# Shaping a nanobody's interface with the PilZ domain of aq_1583

The target was the PilZ domain of aq_1583, an uncharacterized protein from *Aquifex aeolicus*. The site combined a helical stretch rich in charged and polar side chains with neighbouring strands and a loop.

Target sequence: RRRTVRVEPDPANPVVVELKVDSYSIKTKAKDISETGVGVILEKDKPESAEVIDIIQKNPNSWFDLYVHLPKHGTAHAKGRVRNLSIEEEGIYIRIGFEAEYSKEDREKVRRYVFE

Starting nanobody sequence: AVQLQASGGGFVQPGGSLRLSCAASGFTVSDYAVGWFRQAPGKEREFVSAISGSGGSTYYADSVKGRFTISRDNSKNTVYLQMNSLRAEDTATYYCARVAALNTTDPRSEFVYFVWGQGTQVTVSS

The two are predicted to dock like this:
């Protein structure tokens, strides 16, 4: 499928992802992004990381708000749900799938970023 | 806040015993594997013992097997490490840690631990 292409953002021009999980708001950098989702690292040095990881793992089917700040393409908003969680050296990698019906405007921002 | 507090270290003669405690807050200790690691001066941190979340399976490094016993008291939300027949080579800073994932299959690797407590010093000296 064409829409499963994943891009790793340039470290000089990061994609910043804001996760709204219960009462927590955590900003991190996307490790990868596609039209259908985003991968992020929850870092050990962020005070909310352990609490957010615990909430996500205990509520794996819950949707939470994402704000994806795309360099030169604006901010896309979508509901996300965790698809995969794995342990990485720098922290916990979380692959988050976007809801299928997030707004056309936001989908186009992500698509343009991914395909340039 | 998810936290671990290690305590119970001290000075002891060879052949002696100590019991270390790892008190958990912000999470239920029986939901996650909890492990003990130690680091002697000039050496890399090494695995000592772990107890799994569900089922309570226990794991030991070969160097401590038969001398150390890990246990968990769910009512106190605390993991213990009973250290018997202590030797000079057991001298180290001991750290307790919790895994990141609820269903960790192999809790012996330092790599799977995300939440770390402060260390407690154990010194075995004649």
């Amino acid at each position: 499928r064409r829409r499963t292409v994943r891009v790793e953002p340039d470290p000089a021009n990061p994609v910043v992802v804001e996760l709204k999980v219960d009462s927590y708001s955590i900003k991190t950098k996307a490790k990868d992004i596609s039209e259908t989702g985003v991968g992020v690292i929850l870092e050990k040095d962020k005070p909310e990381s352990a609490e957010v990881i615990d909430i996500i793992q205990k509520n794996p089917n819950s949707w939470f708000d994402l704000y994806v700040h795309l360099p030169k393409h604006g901010t896309a908003h979508a509901k996300g749900r965790v698809r995969n969680l794995s342990i990485e050296e720098e922290g916990i990698y979380i692959r988050i799938g976007f809801e299928a019906e997030y707004s056309k405007e936001d989908r186009e921002k992500v698509r343009r970023y991914v395909f340039e | 806040a998810v936290q671990l507090q290690a305590s119970g270290g001290g000075f002891v003669q060879p052949g002696g015993s100590l019991r270390l405690s790892c008190a958990a807050s912000g999470f239920t200790v029986s939901d996650y594997a909890v492990g003990w690691f130690r680091q002697a001066p000039g050496k890399e941190r090494e695995f000592v013992s772990a107890i799994s979340g569900s089922g309570g399976s226990t794991y030991y490094a070969d160097s401590v097997k038969g001398r150390f016993t890990i246990s968990r008291d769910n009512s106190k939300n605390t993991v213990y490490l009973q250290m018997n027949s202590l030797r000079a080579e057991d001298t180290a800073t001991y750290y307790c840690a919790r895994v990141a994932a609820l269903n960790t299959t192999d809790p012996r690797s330092e790599f799977v631990y995300f939440v770390w407590g402060q260390g407690t010093q154990v010194t075995v000296s004649s």

Residues are numbered sequentially along each chain, not by an antibody scheme. All structures and effects on binding were computed rather than measured, with each outcome reflecting a structure prediction model's view of the interface. Each step mutated the best design so far, called the parent, and was compared with it.

## CDR3 across the helix and strands

The first step put leucine in place of Arg98, a CDR3 residue that formed a salt bridge with the target's Asp54. The mutation was predicted to be harmful, and arginine stayed. The model could no longer place the nanobody with confidence. Leucine is shorter and uncharged, so it probably left the aspartate without a suitable partner.

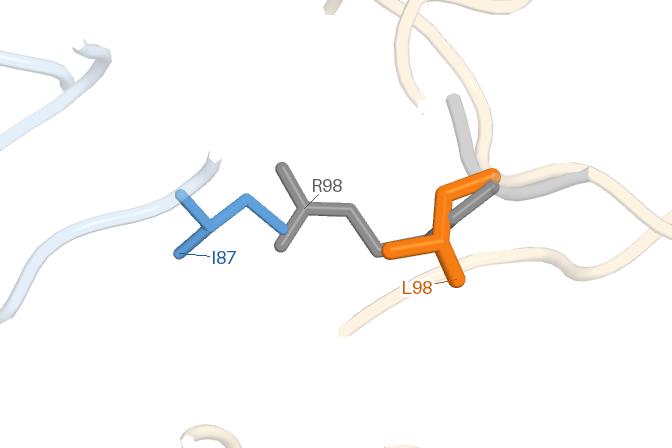
Leucine in place of Arg98 near target Ile87, with the parent overlaid on the new pose, the old side chain gray, the new one orange and the target blue. Throughout, dashed lines are the polar contacts of just the one model drawn; the discussion ignores those that don't recur across predictions.

Next came aspartate in place of Ala100, which lay against target Ile87 and Ile92 and hydrogen-bonded through its backbone to target Gln57. The variant underperformed in silico and was set aside. Its position on the target was uncertain, but a likely cause was the cost of moving a charged group out of water and against hydrocarbon side chains.

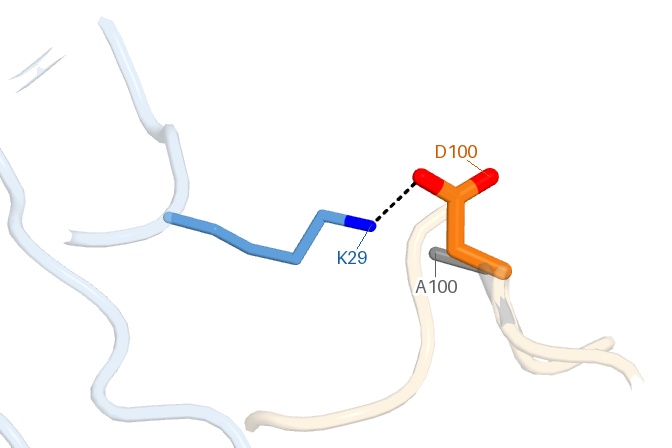
Aspartate in place of Ala100, with the parent overlaid and target Lys29 drawn.

Proline in place of Ala100 was then paired with isoleucine in place of Phe111, whose ring rested on target Ile87, Glu88 and Glu89. The predicted effect was negative, so neither was kept. No reliable pose emerged. Proline restricts the backbone and lacks an amide hydrogen, which may have disturbed the loop near target Gln57, although the two mutations could not be judged separately.

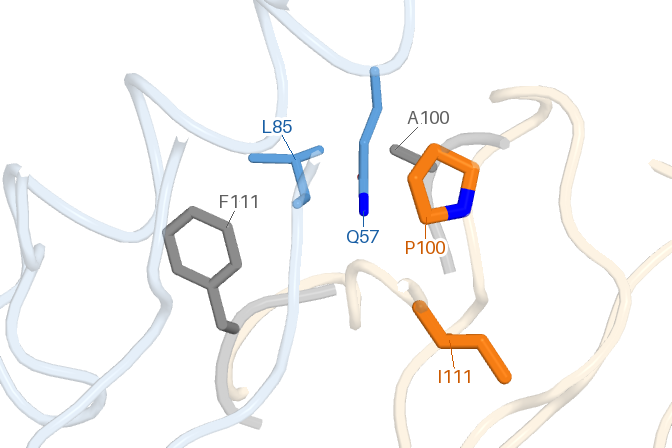
Proline in place of Ala100 and isoleucine in place of Phe111, with the parent overlaid and target Gln57 and Leu85 drawn.

The nanobody's Leu102 leaned on target Gln57 and Lys58 and made a backbone hydrogen bond to that glutamine. With arginine in place of Leu102, the design was less likely to bind, by the model, and the parent stood. The new contacts were too uncertain to read, though a positive charge beside the target's lysine may have been repelled.

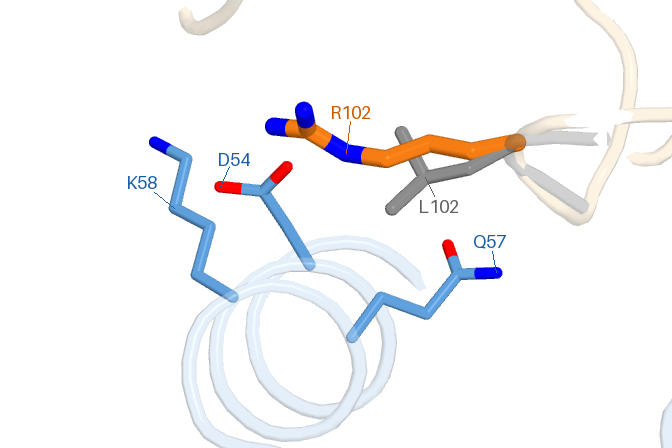
Arginine in place of Leu102, beside target Asp54, Gln57 and Lys58.

Histidine in place of Leu102 tested a polar ring against the same target residues. It underperformed in silico and was dropped, again without a dependable pose. Taken together, the two substitutions suggested that this position suited a nonpolar side chain lying along the carbon portions of target Gln57 and Lys58.

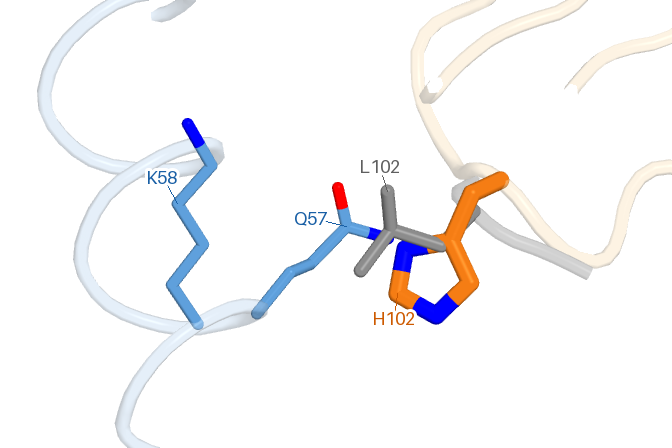
Histidine in place of Leu102, beside target Gln57 and Lys58.

## The far end of CDR3 and the target's loop

The following step combined tyrosine in place of Asp31, in CDR1, with aspartate in place of Phe114. Asp31 had formed a salt bridge with target Lys58, while Phe114 covered a broad target patch including Glu43, Lys44, Ala50, Ile53 and Ile92. The pair was predicted to be harmful and was discarded. The model did not settle on an arrangement of the chains. Removing the salt bridge, putting a charge on a partly hydrophobic patch, or both could have been responsible.

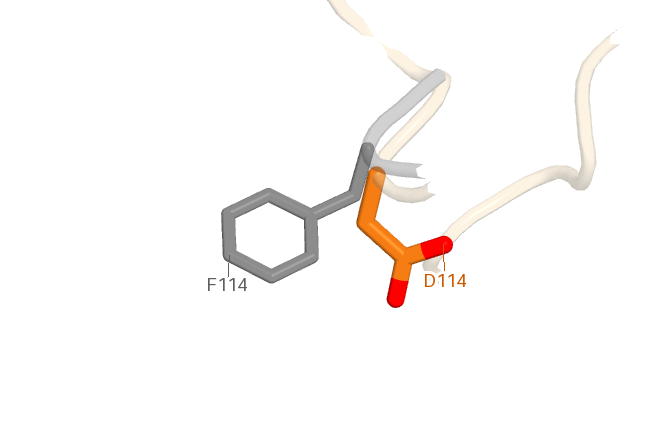
Aspartate in place of Phe114, with the parent overlaid and no target residue close enough to draw.

Methionine in place of Val112 lengthened a side chain that touched target Ile87. This was predicted to be harmless but no improvement, so valine remained. Methionine reached the same isoleucine. Elsewhere, the nanobody's Tyr113 gained a backbone hydrogen bond to target Lys44, while its Val2 and Phe111 lost some packing, and these shifts may have cancelled out.

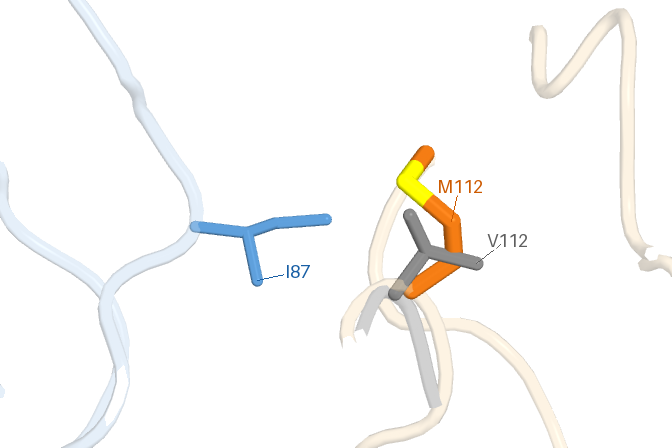
Methionine in place of Val112, beside target Ile87.

Serine in place of Phe111 removed the ring that lay over target Ile87, Glu88 and Glu89. The variant outperformed the parent in silico and took its place. Serine only grazed target Lys44 and Ile87, so added contact did not explain the gain. Perhaps a small polar group sat more comfortably than a bulky hydrophobic one beside the glutamates.

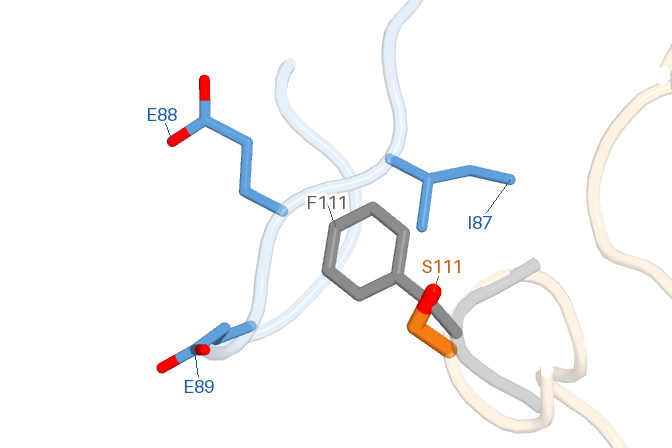
Serine in place of Phe111, with target Ile87, Glu88 and Glu89.

The next step introduced glutamate in place of Thr104, which had no lasting target contact, and isoleucine in place of Phe114, which touched target Glu43, Lys44, Ser49, Ala50, Ile53 and Ile92. The predicted effect was positive, and both mutations were carried forward with Ser111.

Glu104 likewise found no steady partner, while Ile114 covered a smaller patch of target Lys44, Ala50, Ile53 and Ile92. The nanobody's Ser111 gained a backbone hydrogen bond to target Lys44, although its Ala100 and Val112 lost contact with target Ile92 and Ile87, respectively. A more compact hydrophobic residue may have let CDR3 settle differently, but neither mutation was tested alone.

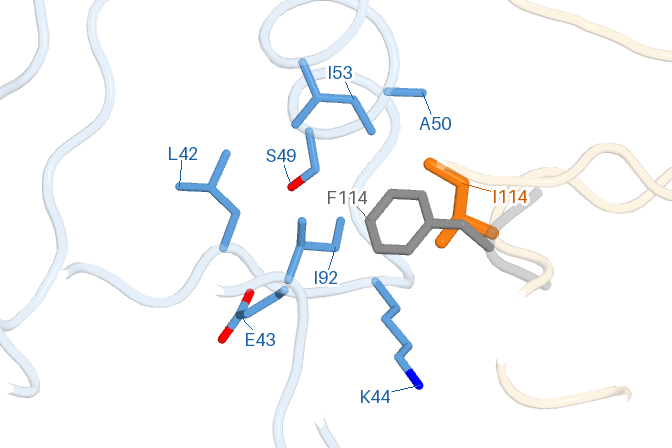
Isoleucine in place of Phe114, among target residues including Lys44, Ala50, Ile53 and Ile92.

## CDR1 and central CDR3 around the target's Gln57

Phenylalanine in place of Tyr32 took the hydroxyl off a CDR1 residue that both touched and hydrogen-bonded to target Asp54. By the model, this design was less likely to bind, and tyrosine was retained. The ring still met Asp54, but the hydrogen bond was gone, as was the salt bridge from nanobody Asp31 to target Lys58. CDR3 also shifted, with Leu102 losing its backbone bond to target Gln57 and reaching target Leu85 and Ile87. The hydroxyl seemed to help keep both loops aligned on the helix.

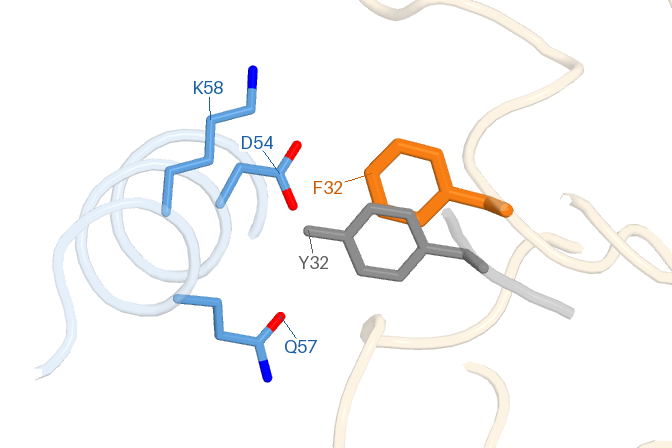
Phenylalanine in place of Tyr32, with target Asp54, Gln57 and Lys58.

In this parent, Ala100 touched target Ile87 and kept its backbone bond to target Gln57. Phenylalanine in place of Ala100 had a neutral predicted effect and was not adopted. The bond survived and the ring lay against target Ser86 and Ile87, but the nanobody's Tyr32, Leu102 and Ile114 each lost some packing. There was apparently room for a large nonpolar group, at a price elsewhere.

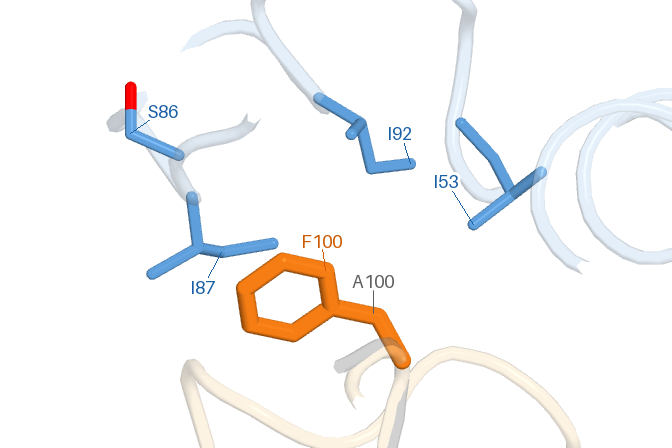
Phenylalanine in place of Ala100, with target Ile53, Ser86, Ile87 and Ile92.

Alanine in place of Val99 trimmed a residue with no persistent target contact. The variant roughly matched the parent in silico, and valine stayed. Alanine made no steady contact either, yet the nanobody's Arg98 lost its salt bridge to target Asp54, and its Asp31 came close to that same negative charge. These seemingly unfavorable changes did not explain the level result, and they cautioned against treating that salt bridge as indispensable.

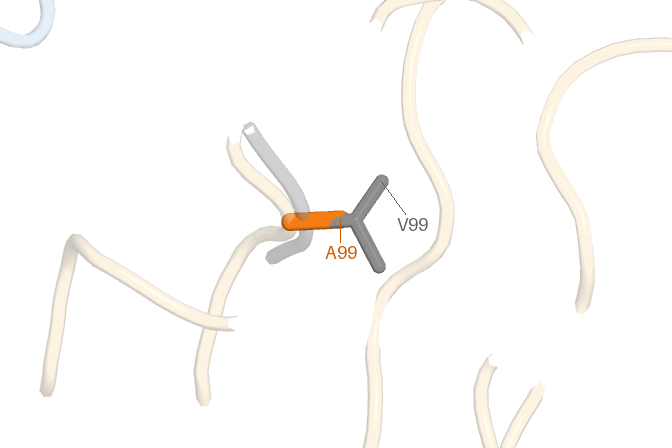
Alanine in place of Val99, with no target residue close enough to draw.

Serine in place of Tyr32 came together with isoleucine in place of Leu102, altering the residues that met target Asp54, Gln57 and Lys58. The predicted effect was strongly negative, and the parent was unchanged. The complex could not be modelled reliably. Serine probably lacked tyrosine's reach, and isoleucine's branching near the backbone may have strained CDR3, but their shares of the loss were unknown.

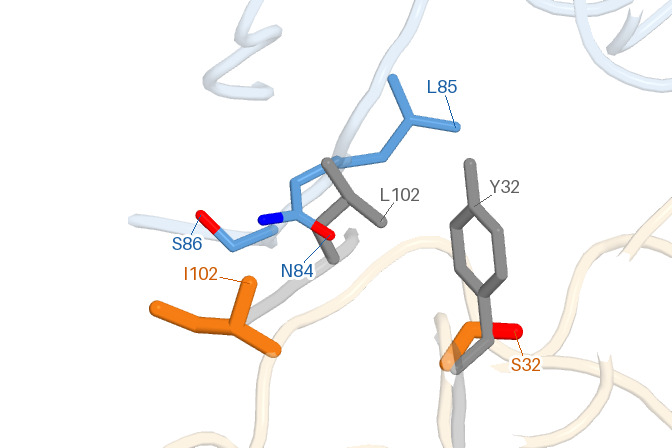
Serine in place of Tyr32 and isoleucine in place of Leu102, with the parent overlaid and target Asn84, Leu85 and Ser86 drawn.

Another step joined asparagine in place of Tyr32, the partner of target Asp54, with glutamine in place of Ala101, which only brushed target Gln57. This design underperformed by a wide margin in silico and was set aside. It gave no trustworthy contacts to inspect. Every variant lacking Tyr32 had fared worse, making its loss a plausible cause, though the glutamine may also have contributed.

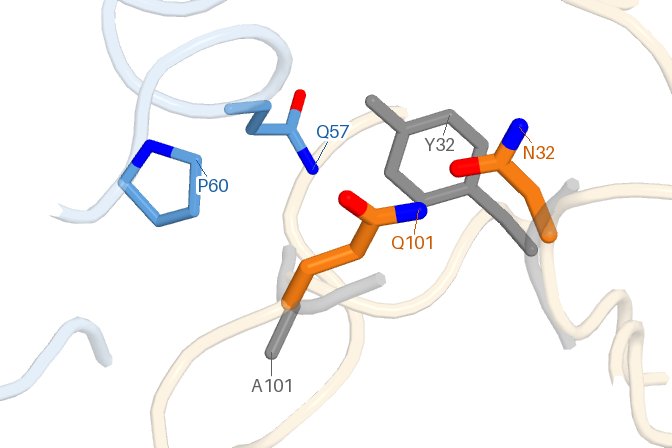
Asparagine in place of Tyr32 and glutamine in place of Ala101, with the parent overlaid and target Gln57 and Pro60 drawn.

Histidine in place of Ala100 brought a different ring to the position touching target Gln57 and Ile87. It was predicted to be very harmful, so alanine remained. The model was unsure where the nanobody sat. Because phenylalanine had been tolerated and aspartate had not, polarity beside the target's isoleucines was a likelier problem than size.

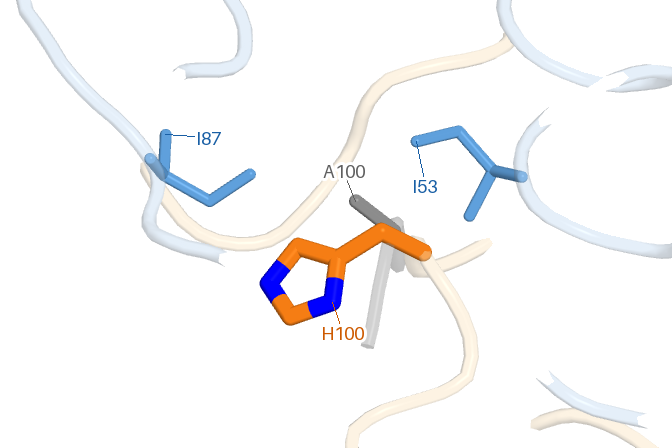
Histidine in place of Ala100, with the parent overlaid and target Ile53 and Ile87 drawn.

Leucine in place of Ala101 enlarged a residue that made only glancing contact with target Gln57. The variant was far more likely to bind, by the model, and became the parent. Leucine stretched across target Leu85, Ser86 and Ile87. Other contacts adjusted: the nanobody's Ala100 moved from target Ile87 to Ile92, and its Tyr32 shifted its packing from target Asp54 to Lys58. The gain probably came from covering a largely hydrophobic strand surface that alanine was too short to reach.

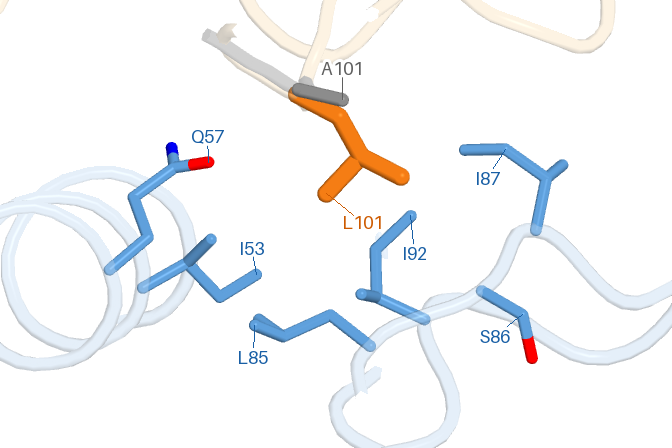
Leucine in place of Ala101, with target residues including Gln57, Leu85, Ser86 and Ile87.

## The interface as a whole

The best design overall carried Leu101, Glu104, Ser111 and Ile114. It far outperformed the starting nanobody in silico, and its interface was predicted with confidence.

Final nanobody sequence: AVQLQASGGGFVQPGGSLRLSCAASGFTVSDYAVGWFRQAPGKEREFVSAISGSGGSTYYADSVKGRFTISRDNSKNTVYLQMNSLRAEDTATYYCARVALLNETDPRSESVYIVWGQGTQVTVSS

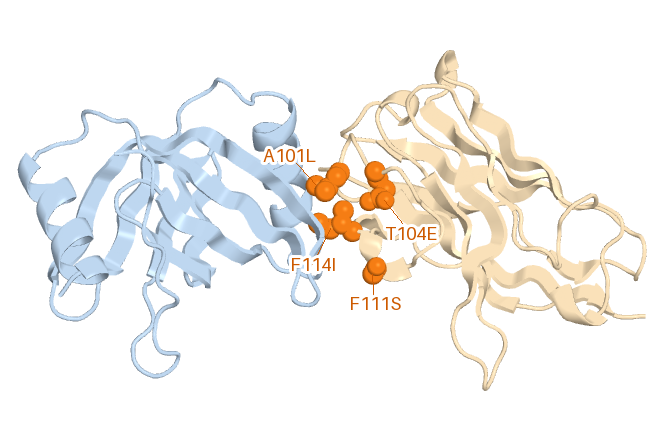
The whole final complex, with the target pale blue, the nanobody pale orange and the side chains that differ from the start as orange spheres.

Along the target's helix, the predictions favored matched polar partners: the nanobody's Tyr32 and Arg98 for target Asp54, and its Asp31 for target Lys58, though Asp31 was never mutated alone. Backbone hydrogen bonds also linked nanobody Ala100 and Leu102 to target Gln57, and framework Val2 to target Glu51.

Between helix and strands, they favored nonpolar side chains on the binder: alanine at 100, with phenylalanine tolerated, leucine at 101 over the strand, and leucine at 102 against the helix. Near target Lys44, they favored a small polar serine at binder position 111 and a hydrophobic residue at 114, where isoleucine was assessed only alongside Glu104. The changes to avoid, by the model, were charged or polar side chains at binder positions 100 and 102, leucine in place of Arg98, and the loss of Tyr32, even of its hydroxyl alone.